# Nanobody mutants against a periplasmic heavy metal sensor

The target is a periplasmic heavy metal sensor from Acidobacteriaceae, or possibly one domain of it.

Target sequence: MTGNSTASGSSSGSGVQFGPPRRWWDDKSAMKTVGISSEQKKNMDAIFDANKPAILSSYQSFLKEQSKLSAISKNSQADKASLFAQIDAVNQARASLQKTVAQMYLEIRQVMSSQQIEKLEKLQ

Starting nanobody, numbered sequentially along the chain: EVQLVESGGGLVQTGGSLRLSCTASGSSIRDLAIGWYRQVPGTQYELVAGIILGDHIEYEDSVKGRFTISRDNAKNTLYLQMNSLKPEDTGMYYCAGFDWSTFIMSWGQGTQVTVSS

Predicted starting complex, target first:
């Protein structure tokens, strides 16, 4: 699968992407540049740990639905209704996964000042 | 788009070792949920080992204690150290990465691992 229609515009231009759910605050250089306090880092650690089960669970659900779609696509006797239903299931699982990642992204930003967020965006 | 290139497969006797490598391009490996999958005959791929989220590592039960996944961020490369290999480990091993920024899954071409008795 190559770039879809959501990526046809500039990666920075047409919409907000959440970026990877990476622990950027573990990087001492990023911490210093953004000005993250030890208390903020502790809060970010807790937010990451609290969101991790939902992200992992939704990731595993997405992989399962993707695997089912791949199996149906290789079945010469698969009917259209089964194929279309599984396409829908994959996309619903992907949307749910995106929401769990977005939830953590929003919570991380809630512990930051506007100036810190601005510095983070320039760094990224 | 993300491209993944595997290497390190081959023929080895039972009890032997192999090290698989997967080099990524087009994205930093830190930004991927990335892992090794092996093909189950007649179905899709089964996760063998992966680094999914931050430092979260998952292993399939049958390989725990024998296989070790690791990554080298500077070389943008994922590794699978496979020790104490068994004939049941024979298969095509694929490196696959899920890009957290695009939500798109990319696959390598696979590398064959064959374990003789």

All structures and binding changes here are computational predictions, not laboratory observations.

1. What does the swap I104H in the nanobody's CDR3 do? Prediction: The mutant is level with the starting design, which remains the incumbent. Ile104 only grazes the target's Asn4, and histidine only grazes its Arg94, so the position seems peripheral.

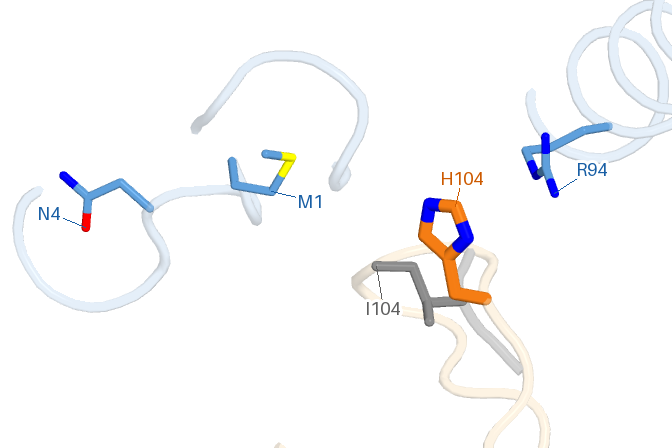
I104H near target Met1, Asn4 and Arg94, with the old side chain gray, the new one orange and target residues blue. Throughout, dashed lines are the polar contacts of just the one model drawn; the text follows the consensus of the predictions, so the two can differ.

2. How does A33S in CDR1 fare? Prediction: It underperforms in silico and is dropped. Serine lies against the target's Tyr59 as alanine does, but framework Gln44 loses contact with target Ser67. A hydroxyl may suit this spot beside an aromatic ring less well than a plain methyl group.

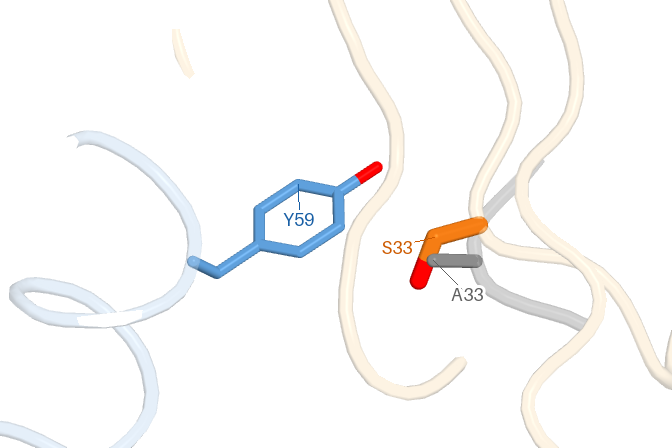
A33S beside target Tyr59.

3. What follows from I104L? Prediction: The score is essentially unchanged, and the incumbent stays. Like histidine, leucine merely brushes the target's Arg94, leaving its different shape little to act on.

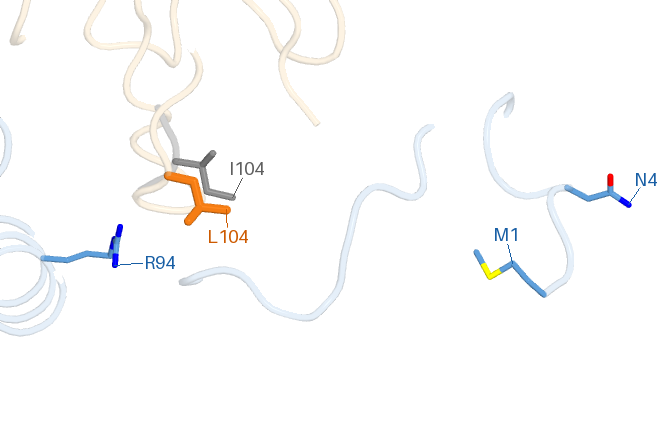
I104L with target Met1, Asn4 and Arg94.

4. What is the effect of L53F in CDR2? Prediction: The mutant ties with the incumbent and is not kept. Both side chains nestle against the target's Pro21, Phe48, Lys52, Ile55 and Leu56. This largely nonpolar patch apparently accepts a ring without rewarding it.

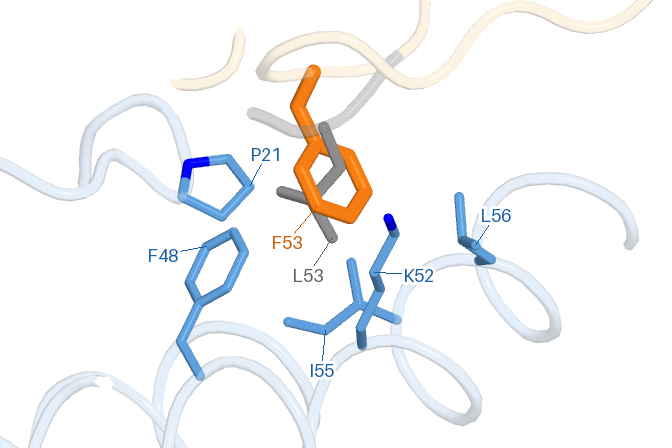
L53F among target Pro21, Phe48, Lys52, Ile55 and Leu56.

5. How does F103Y in CDR3 compare? Prediction: It is superior by the score and becomes the incumbent. Tyrosine keeps phenylalanine's packing against the target's Arg94, Leu97 and Gln98, but loses the Val101 contact and the backbone hydrogen bond to Arg94. Binder Gln44 also leaves target Ser67. A hydroxyl might suit these partly polar surroundings, though the contacts do not explain the gain.

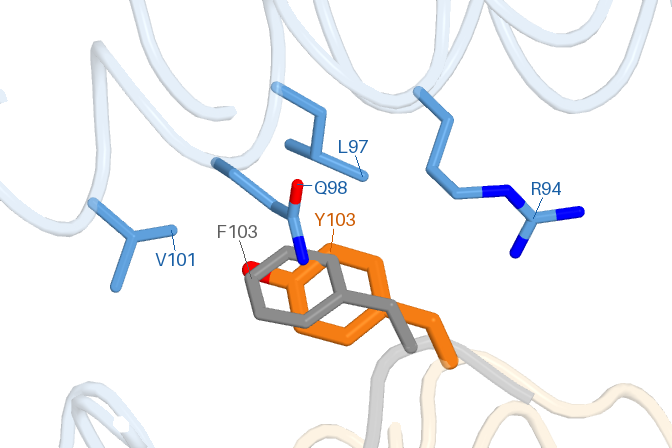
F103Y with target Arg94, Leu97, Gln98 and Val101.

6. What happens with Y103Q? Prediction: The mutant is inferior by the score, so Tyr103 stays. Glutamine touches and hydrogen-bonds to the target's Gln98, and the backbone bond to Arg94 returns, but packing against Arg94 and Leu97 disappears. The polar bonds probably cannot replace the ring's broad nonpolar face.

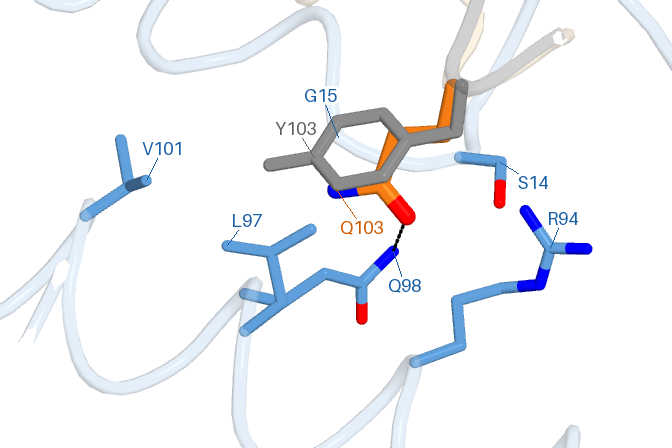
Y103Q with target Arg94, Leu97, Gln98 and Val101.

7. Where does L53I leave the design? Prediction: It performs on a par with the incumbent, and Leu53 is retained. The pose shifts, yet isoleucine meets the same target residues: Pro21, Phe48, Lys52, Ile55 and Leu56. Sizable hydrophobic side chains seem interchangeable here.

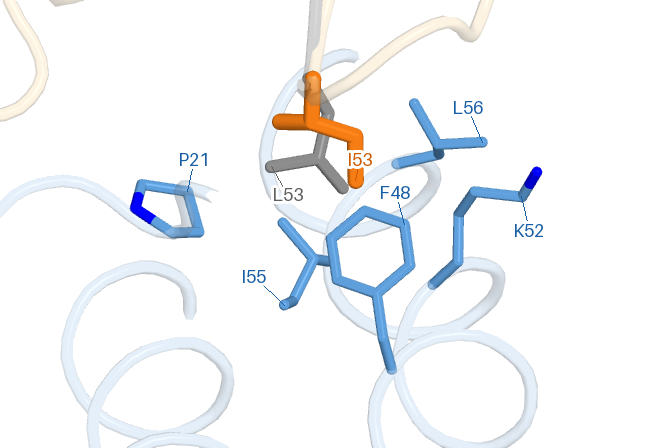
L53I among target Pro21, Phe48, Lys52, Ile55 and Leu56.

8. What does Y103S do? Prediction: The mutant underperforms in silico and is set aside. Serine still touches the target's Arg94 and Gln98, bonding to the former through its backbone and also to the latter, but no longer reaches Leu97. Binder Glu58 loses its hydrogen bond to target Gln60, while framework Tyr37 gains contact with target Leu63 and framework Tyr45 bonds to target Ser67 and Lys74. As with glutamine, new hydrogen bonds seem not to make up for the ring.

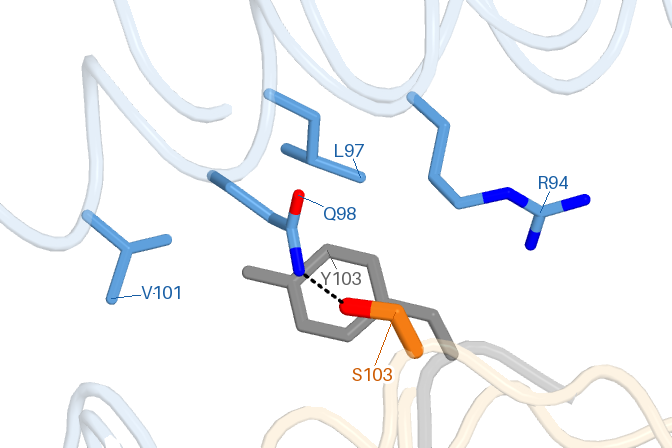
Y103S with target Arg94, Leu97, Gln98 and Val101.

9. How does the CDR2 pair I52V/L53A fare? Prediction: It is far inferior by the score and is discarded. In the incumbent, Ile52 rests on the target's Leu56 and Tyr59, and Leu53 covers the patch around Phe48 and Ile55. With both shortened, the binder cannot be placed reliably. Lost hydrophobic bulk is a likely cause, but neither swap can be blamed individually.

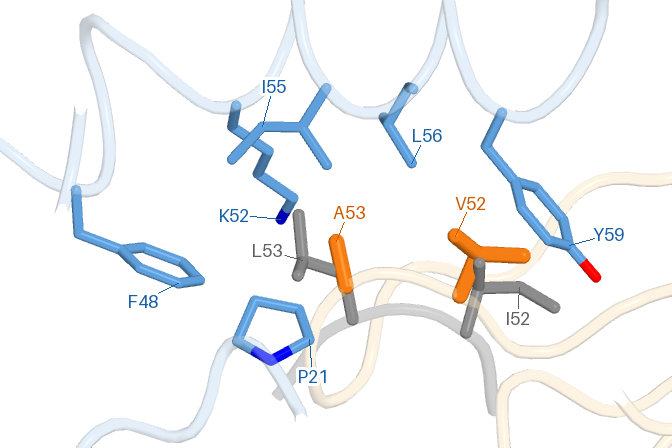
I52V/L53A with target Pro21, Phe48, Lys52, Ile55, Leu56 and Tyr59.

10. What comes of A33W/H56W, in CDR1 and CDR2? Prediction: The incumbent outperforms this mutant in silico and stays. Trp33 reaches beyond the target's Tyr59 to Pro21 and Leu97, while position 56 trades target Leu56 for Phe48 and Lys52. The pose shifts, with binder Gly54 forming a backbone bond to target Pro21 and binder Tyr103 meeting target Phe62. However, the binder's Asp31, Ile52 and Leu53 lose target Pro20, Leu56 and Lys52, respectively. Together, the large rings may displace an existing fit.

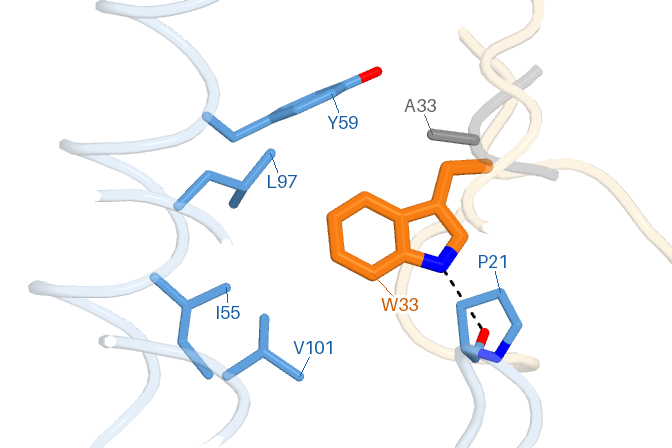
A33W with target Pro21, Ile55, Tyr59, Leu97 and Val101.

11. How does Y103F/M105Y in CDR3 compare? Prediction: It is inferior by the score and is not adopted. Phe103 recovers its original contacts, including target Val101 and the backbone bond to Arg94, and Tyr105 lies on target Leu63 as methionine does. Undoing the earlier gain at 103 could account for the decline, so the effect of Tyr105 is unresolved.

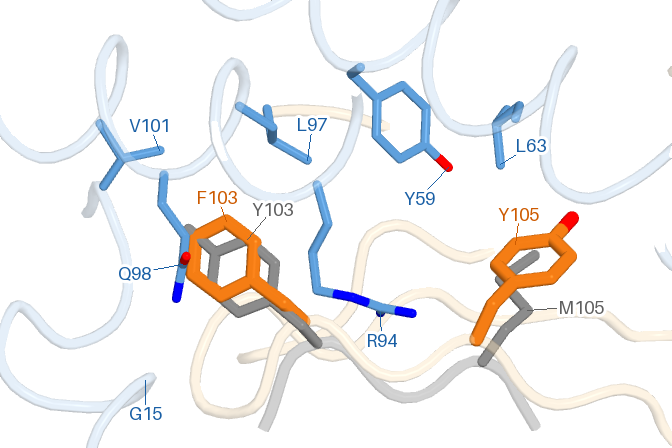
Y103F/M105Y with target Tyr59, Leu63, Arg94, Leu97, Gln98 and Val101.

12. What is the effect of A33V? Prediction: The mutant underperforms by a wide margin in silico, and Ala33 stays. Alanine sits against the target's Tyr59, whereas valine yields no trustworthy binding pose. Alongside the serine and tryptophan mutants, this suggests a snug site that prefers something both small and nonpolar.

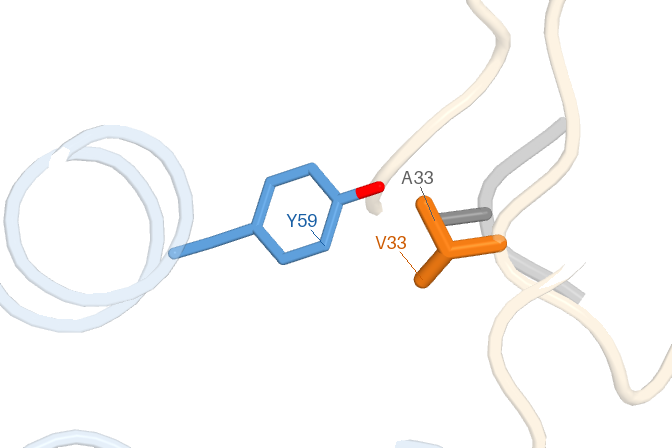
A33V beside target Tyr59.

13. What happens with W100Y in CDR3? Prediction: By the score it is far inferior, and the incumbent stands. Trp100 spans the target's loop residues Pro20 and Pro21 and its helical Ile55, Tyr59, Leu97 and Val101. With tyrosine, the model finds no convincing placement. A smaller, more polar ring presumably cannot fill this hydrophobic site as the indole does.

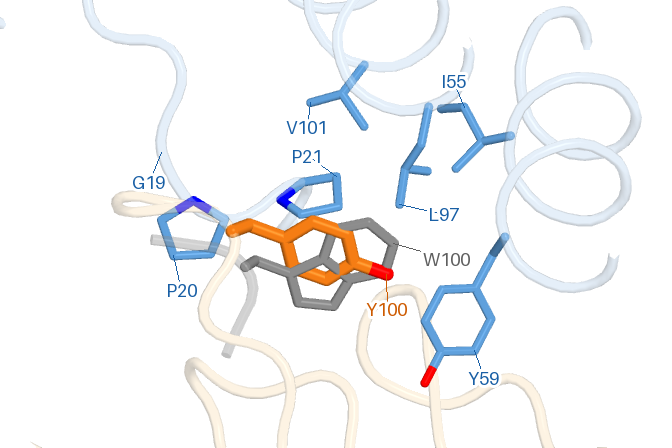
W100Y among target Pro20, Pro21, Ile55, Tyr59, Leu97 and Val101.

14. What does F98Y/Y103H in CDR3 do? Prediction: It underperforms in silico and is dropped. Tyr98 keeps phenylalanine's contacts with the target's Tyr59, Phe62 and Leu97. His103 touches Gln98 and makes the backbone bond to Arg94, but stops packing against Arg94 and Leu97. The pose shifts, bringing framework Tyr37 and Tyr45 to target Leu63 and Ser67. The missing Leu97 contact echoes the glutamine and serine mutants, although Tyr98 may share responsibility.

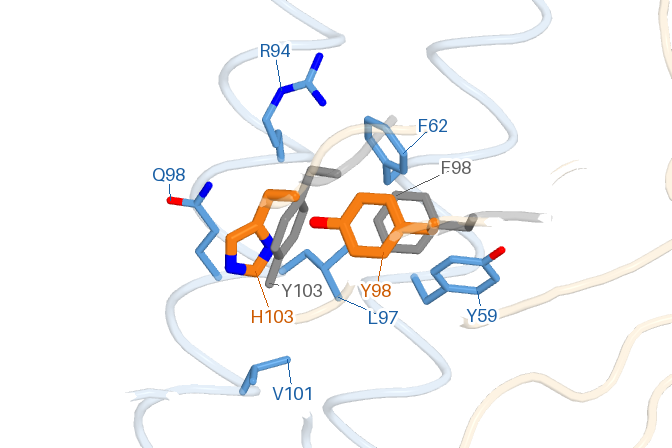
F98Y/Y103H with target Tyr59, Phe62, Arg94, Leu97, Gln98 and Val101.

15. How does G54D/I104Q, in CDR2 and CDR3, fare? Prediction: The mutant outperforms the incumbent in silico and replaces it. Neither old residue has a stable target contact. Asp54 now lies against the target's Arg22 and Arg23 and hydrogen-bonds to the Arg23 backbone, while neighboring binder Asp55 gains a salt bridge to target Lys52. Gln104 only skims target Arg94. An acid beside a basic loop is a plausible explanation, but the swaps are not tested separately.

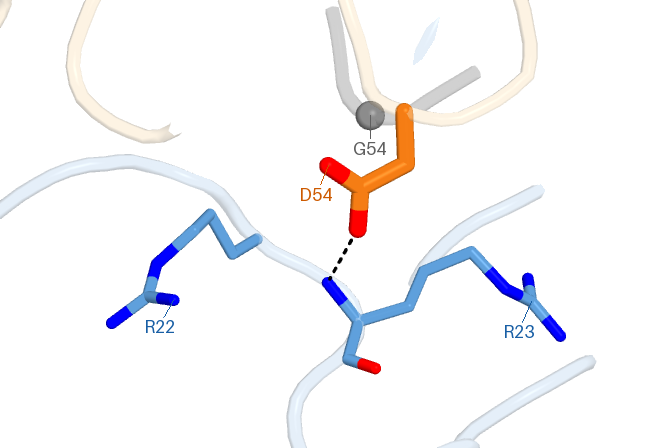
G54D beside target Arg22 and Arg23.

16. What follows from D99S in CDR3? Prediction: It is superior by the score and becomes the incumbent. Neither aspartate nor serine holds a lasting contact with the target, and binder Asp31 loses touch with target Pro20. The contacts leave the gain unexplained, though an indirect effect on the loop carrying Phe98 and Trp100 is possible.

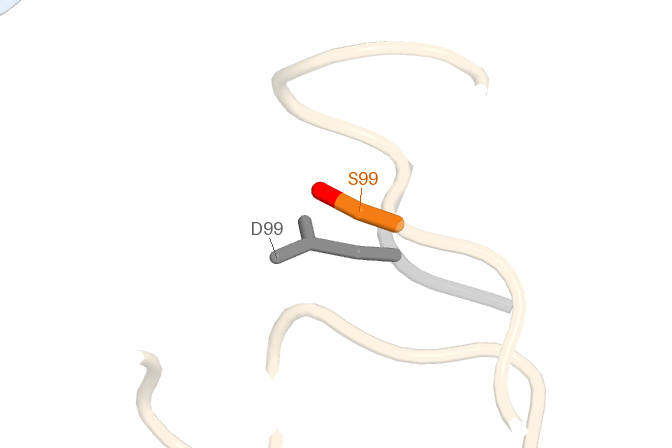
D99S, with no target residue close enough to be drawn.

17. How does D54L compare? Prediction: The mutant is inferior by the score, so Asp54 stays. Aspartate rests against the target's Arg22, whereas leucine finds no consistent partner, and binder Arg30 loses its backbone hydrogen bond to Arg22. This supports the inference that the positively charged loop prefers an acidic neighbor to a greasy one.

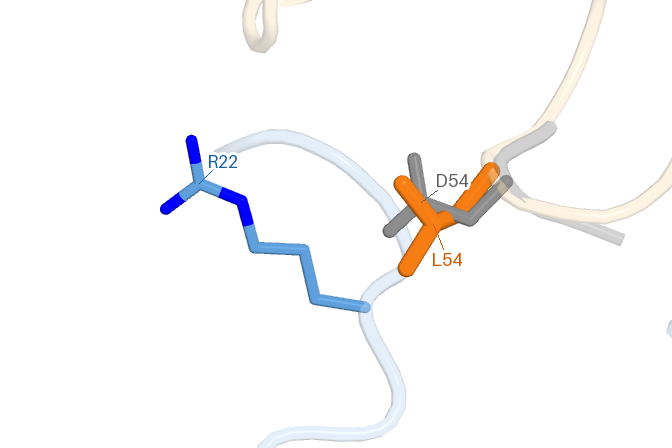
D54L beside target Arg22.

The best design overall is the mutant from trial 16, carrying G54D/D99S/F103Y/I104Q. It far outperforms the starting nanobody in silico, and its interface is modelled with confidence.

Final sequence: EVQLVESGGGLVQTGGSLRLSCTASGSSIRDLAIGWYRQVPGTQYELVAGIILDDHIEYEDSVKGRFTISRDNAKNTLYLQMNSLKPEDTGMYYCAGFSWSTYQMSWGQGTQVTVSS

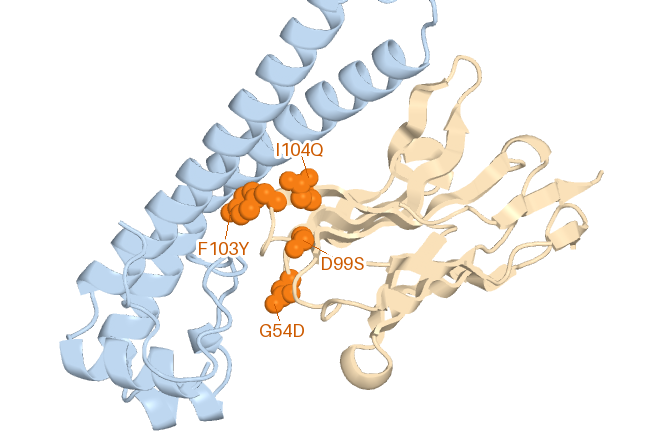
The whole final complex, with the target pale blue, the binder pale orange and side chains that differ from the start as orange spheres.

The predictions favor a hydrophobic core on the target's helices. Binder Trp100 bridges target Pro20 and Pro21 to Tyr59, Leu97 and Val101, and a small, nonpolar Ala33 sits against Tyr59. Binder Ile52 and a sizable hydrophobic residue at 53 (leucine, isoleucine or phenylalanine) cover the area around target Leu56. Phe98 and Met105 extend the packing to target Phe62 and Leu63, though neither is tested alone. At binder position 103, tyrosine is preferred, lying across target Arg94, Leu97 and Gln98.

At the edges, the predictions favor acidic CDR2 residues facing basic ones. In the final model, binder Asp54 meets target Arg22, and Asp55 forms salt bridges with target Arg23 and Lys52. Binder Glu58 also hydrogen-bonds to target Gln60. Serine is preferred to aspartate at binder position 99, and position 104 appears tolerant.

The changes predicted to weaken binding, and so to avoid, are tyrosine in place of Trp100, added bulk or polarity at 33, shortening 52 and 53 together, leucine at 54, and trading the ring at 103 for a smaller polar side chain.